# Nanobody edits against 60S ribosomal protein L22

The target was 60S ribosomal protein L22 from a Candidatus Lokiarchaeota archaeon.

Target sequence: MSETKTITINIKASGTTSKWKDEYTNDLMRSISEMLPHVDVNRKGNELELTAPANFSNRTIKLRIKKFLHQKGLKDKFRPVSYRADDKIGYMVIEKKIIELSYY

Starting nanobody (both chains numbered sequentially): QVQLQESGGGLVQPGGSLRLSCAASGSSSGFLLMGWYRQDPGKGRELVALIDLYGDADYAGSVKGRFTISRDNAKNTVYLEMSSLKPEDTAVYYCNAILEISEDEVEAFWGQGTQVTVSS

Here is the predicted structure of the unmutated complex.
Amino acid sequence: MSETKTITINIKASGTTSKWKDEYTNDLMRSISEMLPHVDVNRKGNELELTAPANFSNRTIKLRIKKFLHQKGLKDKFRPVSYRADDKIGYMVIEKKIIELSYY
Amino acid sequence: QVQLQESGGGLVQPGGSLRLSCAASGSSSGFLLMGWYRQDPGKGRELVALIDLYGDADYAGSVKGRFTISRDNAKNTVYLEMSSLKPEDTAVYYCNAILEISEDEVEAFWGQGTQVTVSS
Repeated sequence: MSETKTITINIKASGTTSKWKDEYTNDLMRSISEMLPHVDVNRKGNELELTAPANFSNRTIKLRIKKFLHQKGLKDKFRPVSYRADDKIGYMVIEKKIIELSYY
Repeated sequence: QVQLQESGGGLVQPGGSLRLSCAASGSSSGFLLMGWYRQDPGKGRELVALIDLYGDADYAGSVKGRFTISRDNAKNTVYLEMSSLKPEDTAVYYCNAILEISEDEVEAFWGQGTQVTVSS
């Protein structure tokens, strides 16, 4: 039996802002499924739950998210960041503009 | 380090209202996101609501129209106003805050939880 791990992609903006249409989340899910055949993807609300082999490189997921954002013309509005919490690890897609007001 | 303290939970009858508060301490910068998750016995934590620095909110479908999230950036405090409460809203509610550690990394912080019980 192969060991697996779960990687979470959290889409903060899914379903709430005009900048991120709900359909983009489904398009991202399709892109991951088509490009990463060893990764199973399920959508749970504003999250994508990825099941991958335990030795799969998480960085590959981040690069796929970045490429998706570029292809959709969203790279100037959103970015993936590494995400960790007690029970989840993976990436969060956040708006770029929020932090720049806090820095000089 | 960052600490989150929830308050405002309790017992309420169906149709009632509660206001949860969560104050964050231990960070001199603002949080990208603050929000609320809840956990039923025997289940994982589920998103209830999130709010960013600009006040843009995201809600779970089951609470949309009944719950309102807000934040006070000067106090690093997030609120959840819950109305039209139902027995299925019974859960431990956890405050969540997302701090940007670097341009490419965030860290989530959690409170200890506050019990909300909706029962007659």

All structures and binding effects described here were predicted by computation, not measured.

## Valine 106 to aspartate

The first mutant changed valine 106 to aspartate in the binder's CDR3. The parent sequence, initially the starting nanobody, had no reliable pose from which to read contacts. Computed binding went down. The pose stayed uncertain, and the edit was dropped.

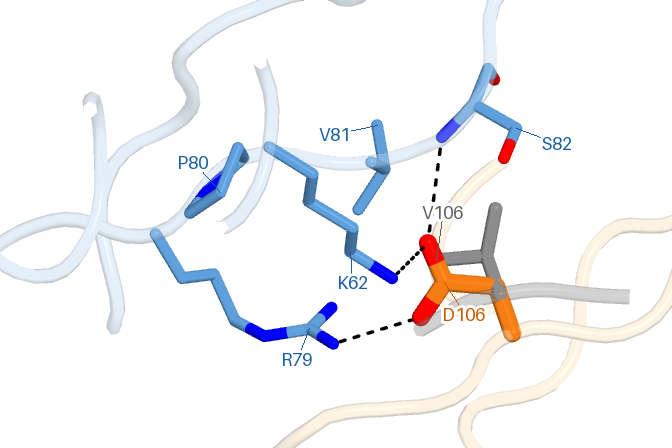
Valine 106 to aspartate near target Arg79 to Ser82, parent overlaid on the mutant pose, with the old side chain gray, the new orange and target residues blue. These views use one predicted model apiece and draw its polar contacts as dashes; some don't hold up in repeat predictions, and the text doesn't count them.

## Isoleucine 98 to tryptophan

Editing isoleucine 98 to tryptophan enlarged a CDR3 side chain whose partners were unknown. This mutant was predicted to bind worse and was discarded, with no dependable pose to show why.

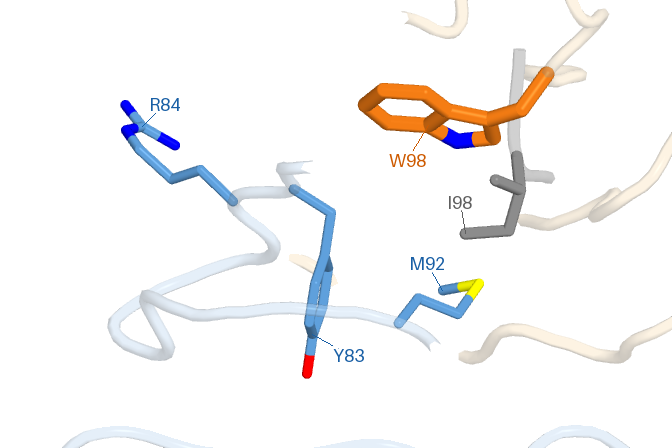
Isoleucine 98 to tryptophan, with target Tyr83, Arg84 and Met92.

## Leucine 53 to valine and valine 106 to glutamate

Leucine 53 to valine in CDR2 accompanied valine 106 to glutamate; neither old residue had established contacts. The predicted effect was negative, and both were dropped. Their contributions could not be separated.

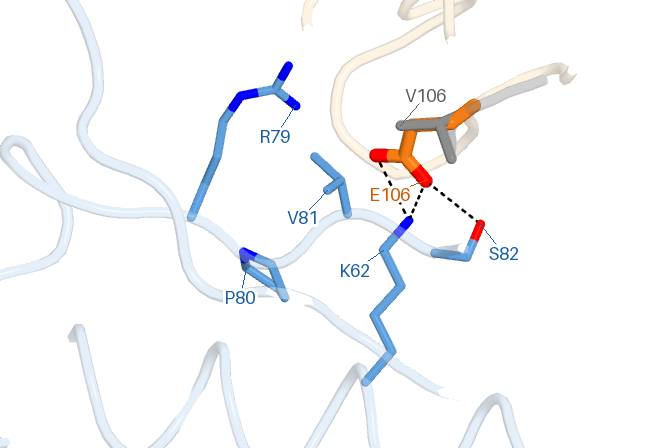
Valine 106 to glutamate near target Arg79 to Ser82, parent overlaid on the mutant pose.

## Aspartate 104 to threonine

Aspartate 104 to threonine removed a CDR3 charge with no known partner. Computed binding held about level. The nanobody still lacked a convincing placement, and the parent sequence stayed.

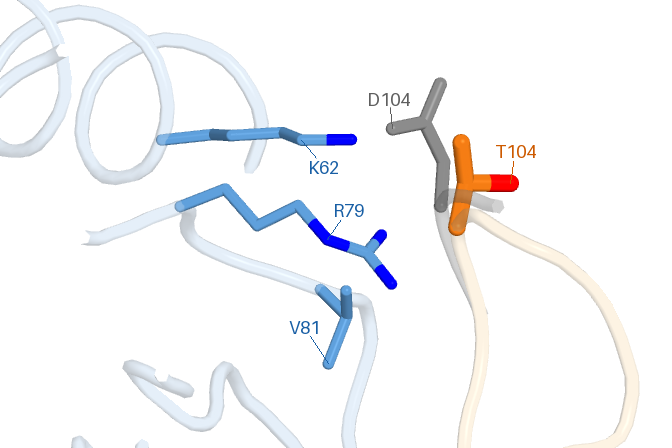
Aspartate 104 to threonine, with target Lys62, Arg79 and Val81.

## Leucine 32 to asparagine

In CDR1, where contacts were equally uncertain, leucine 32 to asparagine introduced a polar side chain. The predicted effect was roughly neutral. No clear pose emerged, and the edit was not kept.

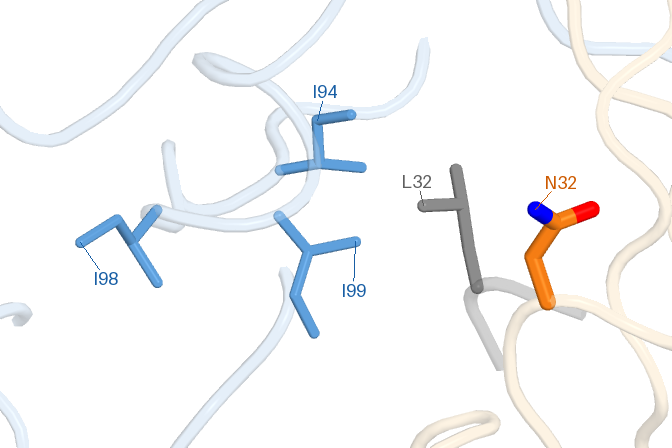
Leucine 32 to asparagine, with target Ile94, Ile98 and Ile99.

## Leucine 32 to phenylalanine and aspartate 104 to glutamine

This mutant paired leucine 32 to phenylalanine with aspartate 104 to glutamine, both still without assigned partners. The pair was expected to reduce affinity and was set aside. Its uncertain structure offered no explanation.

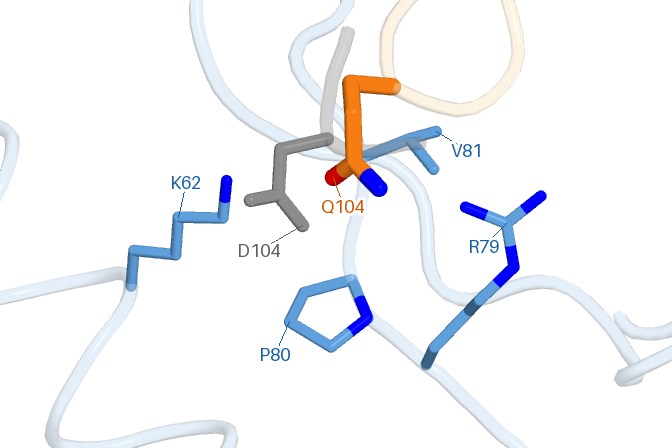
Aspartate 104 to glutamine, with target Lys62, Arg79, Pro80 and Val81.

## Leucine 32 to aspartate and aspartate 52 to tyrosine

Leucine 32 to aspartate added a charge to CDR1, while aspartate 52 to tyrosine removed one from CDR2. Neither position had trustworthy contacts. Computed binding went down, the pose remained unresolved, and neither edit was retained.

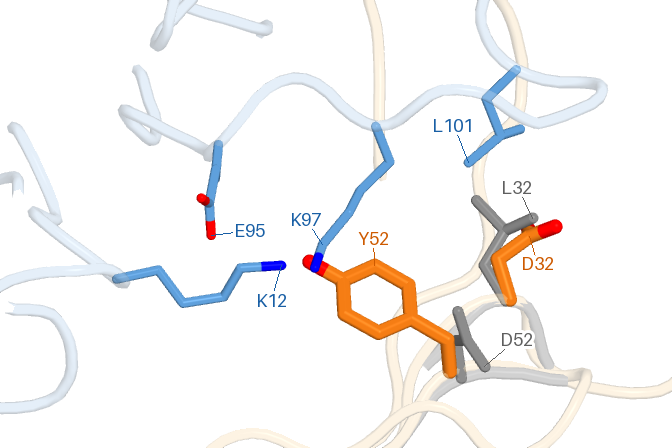
Both edits near target Lys12, Glu95, Lys97 and Leu101, parent overlaid on the mutant pose.

## Valine 106 to methionine

Valine 106 to methionine put a longer, flexible side chain at this still unplaced position. The mutant was predicted to bind worse and was dropped. It too lacked a reliable pose, though all three replacements hinted at a preference for valine.

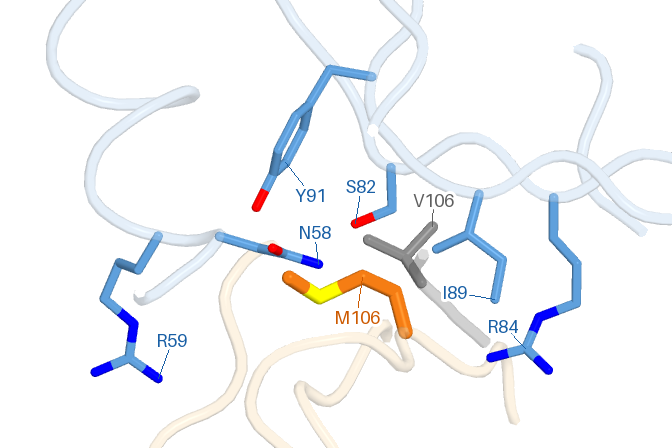
Valine 106 to methionine near target Arg59, Ser82, Arg84 and Tyr91, parent overlaid on the mutant pose.

## Glutamate 100 to glutamine

Glutamate 100 to glutamine neutralized a CDR3 residue that had no defined contacts. The modelled interface improved greatly, and this mutant became the parent sequence.

A credible pose appeared, with binder Gln100 resting against target Ile99 and hydrogen bonding to target Ser102. Losing the charge may have eased repulsion from the target's nearby Glu100 in this sequence background.

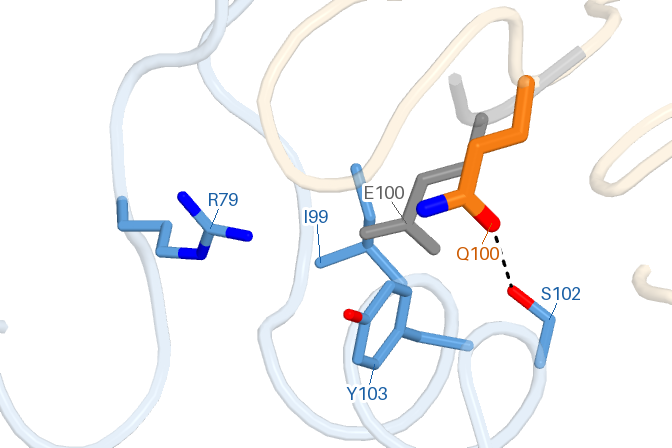
Glutamate 100 to glutamine, with target Arg79, Ile99, Ser102 and Tyr103.

## Aspartate 104 to glutamine

Aspartate 104 to glutamine was now tested alone. Binder Asp104 had formed a salt bridge with target Arg79 and a backbone hydrogen bond with target Ser82. The predicted effect was negative, so aspartate stayed.

Glutamine preserved the backbone bond but lost the salt bridge. Binder Leu47 and Asp58 also lost contacts with target Thr16, and Asp58 gave up target Thr17 while gaining Gly15. The charge probably mattered once the pose was settled, which would fit threonine's neutral result earlier.

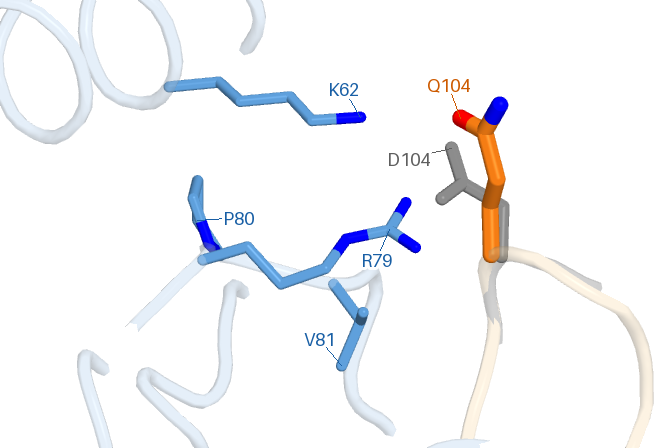
Aspartate 104 to glutamine, with target Lys62, Arg79, Pro80 and Val81.

## Leucine 33 to methionine

Leucine 33 to methionine altered a CDR1 residue nestled against target Lys12, Ile94 and Ile98. Computed binding went down sharply, and the edit was rejected.

Methionine reached only Lys12, and the pose shifted. Binder Leu32, Leu47 and Tyr54 lost their respective contacts with target Ile98, Thr16 and Leu101. A flexible, unbranched chain apparently filled this hydrophobic site poorly.

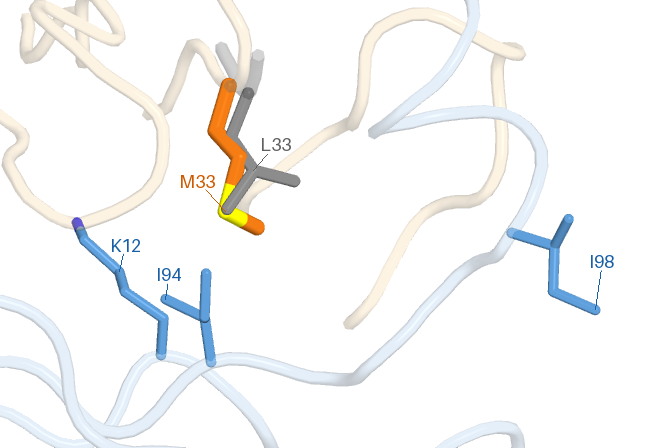
Leucine 33 to methionine, with target Lys12, Ile94 and Ile98.

## Leucine 33 to phenylalanine and tyrosine 59 to leucine

Leucine 33 to phenylalanine probed the same site, alongside tyrosine 59 to leucine in CDR2, where tyrosine had only grazed target Thr16. Expected affinity was essentially unchanged, and the parent sequence stood.

Phenylalanine kept all three of leucine's partners, while binder Leu59 made no consistent contact. Binder Tyr54 gained contacts with target Lys97 and Ile98, and binder Ala108 with target Ala85. These possibly offset losses at target Thr16 and Thr17.

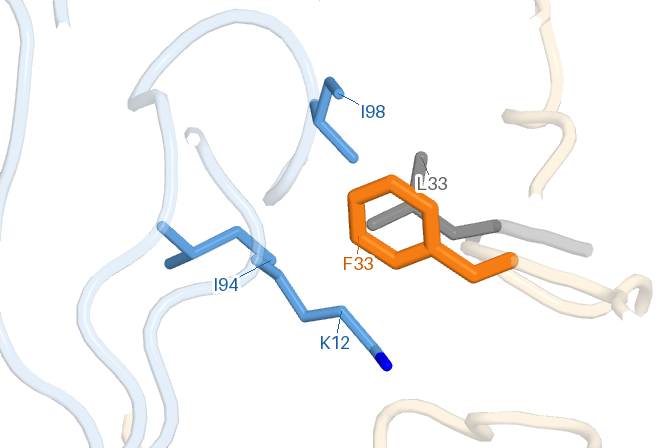
Leucine 33 to phenylalanine, with target Lys12, Ile94 and Ile98.

## Leucine 32 to lysine and tyrosine 54 to glycine

Leucine 32 to lysine came with tyrosine 54 to glycine in CDR2. The leucine had leaned on target Ile98, and the tyrosine on target Leu101. Together the edits were expected to enhance affinity, and both entered the parent sequence.

Binder Lys32 formed a salt bridge with target Glu100, while Gly54 had no lasting contact. Binder Gln100 now packed against that glutamate and hydrogen bonded to its backbone, and binder Glu103 met target Leu101. Charge pairing or the room left by tyrosine could have helped, but neither edit was tested alone.

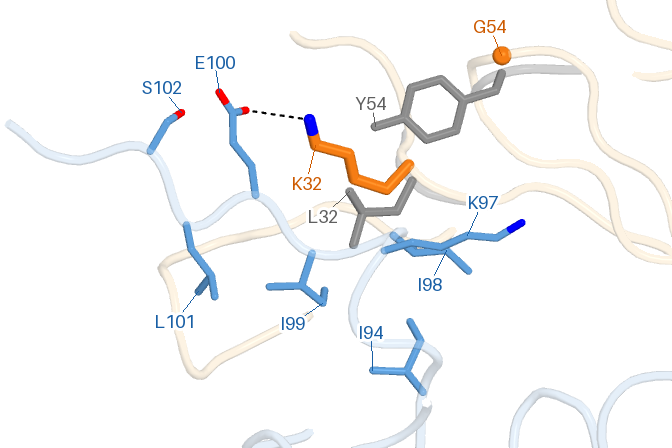
Leucine 32 to lysine and tyrosine 54 to glycine, with target Ile94 and Lys97 to Ser102.

## Isoleucine 101 to leucine

Isoleucine 101 to leucine reshaped a CDR3 residue that just brushed target Arg84. Computed binding hardly moved, and the edit was not adopted. Leucine made the same marginal contact, suggesting a peripheral position, although binder Glu105 lost its salt bridge to that arginine.

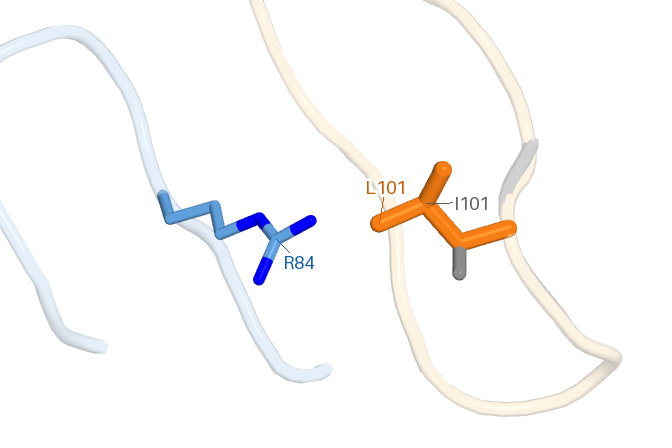
Isoleucine 101 to leucine, with target Arg84.

## Glutamine 100 to glutamate

Glutamine 100 to glutamate restored the original residue. Binder Gln100 had packed against target Ile99 and Glu100 and bonded to the latter's backbone. The mutant was predicted to bind about equally well, and glutamine was retained.

Glutamate kept only the Ile99 contact. Binder Lys32 lost its salt bridge, while binder Glu103 gained a hydrogen bond to target Ser102. Glutamine's earlier advantage seemed to depend on the residues at binder positions 32 and 54, though the contacts did not explain how.

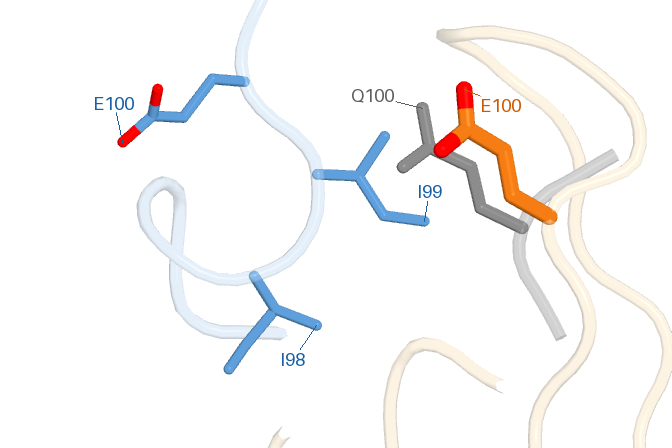
Glutamine 100 to glutamate, with target Ile98, Ile99 and Glu100.

## Leucine 33 to isoleucine and alanine 108 to glycine

Leucine 33 to isoleucine was combined with alanine 108 to glycine in CDR3. In this parent sequence, Leu33 touched target Lys12 and Ile98, while Ala108 touched target Tyr83 and shared a backbone hydrogen bond with target Arg84. Computed binding went up, and both edits were carried forward.

Binder Ile33 additionally reached target Ile94. Gly108 kept the backbone bond but left Tyr83, and binder Tyr37 lost a bond to the backbone of target Lys12. Fuller packing at position 33 was a plausible cause, though glycine may have contributed.

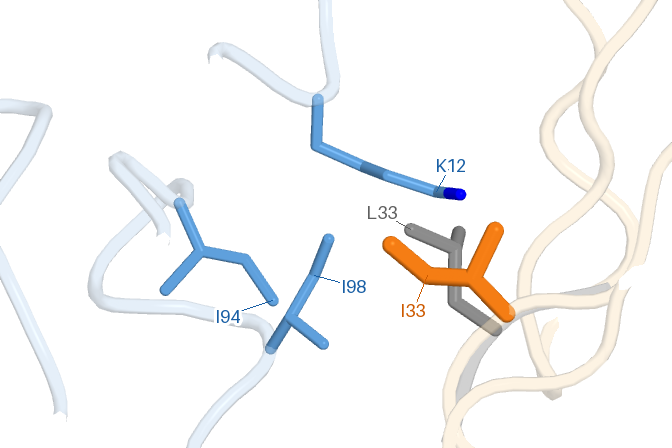
Leucine 33 to isoleucine, with target Lys12, Ile94 and Ile98.

## Isoleucine 33 to valine and tyrosine 59 to arginine

Isoleucine 33 to valine shortened the side chain contacting target Lys12, Ile94 and Ile98. It was paired with tyrosine 59 to arginine, whose old residue had bonded backbone to backbone with target Thr17. The modelled interface deteriorated, and both edits were dropped.

Valine touched only Ile98, and arginine found no steady partner. Binder Lys32 lost its salt bridge and binder Gln100 its packing with target Glu100. Valine was probably too short, but arginine could have shared the blame.

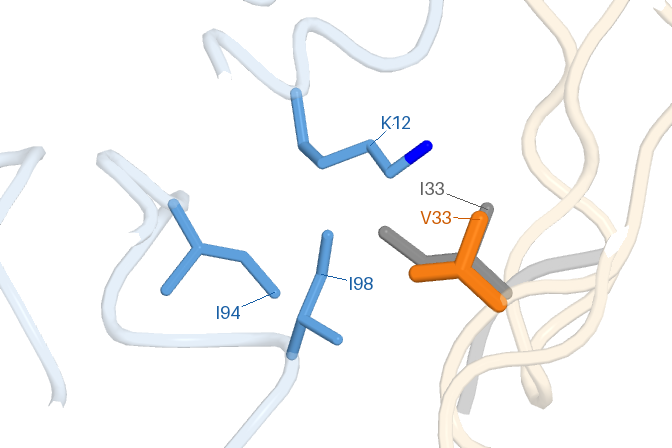
Isoleucine 33 to valine, with target Lys12, Ile94 and Ile98.

## The final design and the target's preferences

The best design carried leucine 32 to lysine, leucine 33 to isoleucine, tyrosine 54 to glycine, glutamate 100 to glutamine and alanine 108 to glycine. It had a confidently modelled interface and was predicted to bind far better than the start.

Final nanobody: QVQLQESGGGLVQPGGSLRLSCAASGSSSGFKIMGWYRQDPGKGRELVALIDLGGDADYAGSVKGRFTISRDNAKNTVYLEMSSLKPEDTAVYYCNAILQISEDEVEGFWGQGTQVTVSS

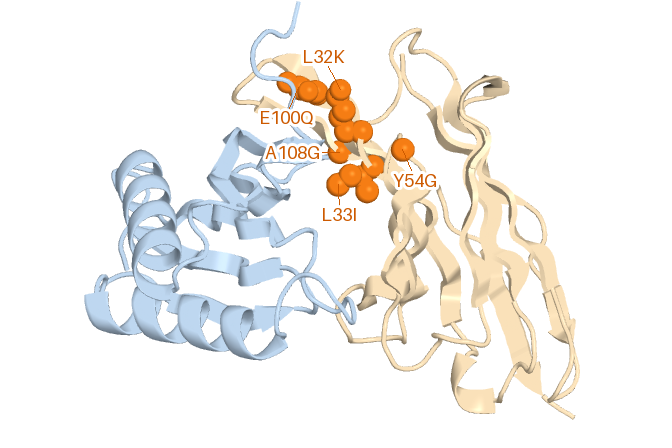
The final complex, target pale blue and binder pale orange, with side chains that differ from the start as orange spheres.

The predictions favored a CDR3 running along the target's strand, with binder residues 104, 106 and 108 making backbone bonds to target Ser82 and Arg84. Acidic side chains suited this basic surface: binder Asp104 paired with target Lys62 and Arg79, and binder Glu105 and Glu107 with Arg84. Compact hydrophobic residues lay alongside, binder Val106 against target Val81, Tyr83 and Met92, and binder Ile98 against target Lys12 and Met92.

Position 33 favored a hydrophobic side chain spanning target Lys12, Ile94 and Ile98, as isoleucine did and leucine or phenylalanine could. Near target Glu100, the favored combination was binder Lys32, Gly54 and Gln100, although glutamate was eventually tolerated at 100. Binder Leu47, Asp58 and Tyr59 held the target's loop from Gly15 to Lys19, and binder Asp56 paired with target Lys19 and Lys97.

The predictions argued against methionine and possibly valine at binder position 33, and against removing the charge at 104 once the pose was established. More tentatively, since those poses were uncertain, they disfavored tryptophan at 98 and acidic or longer side chains at 106.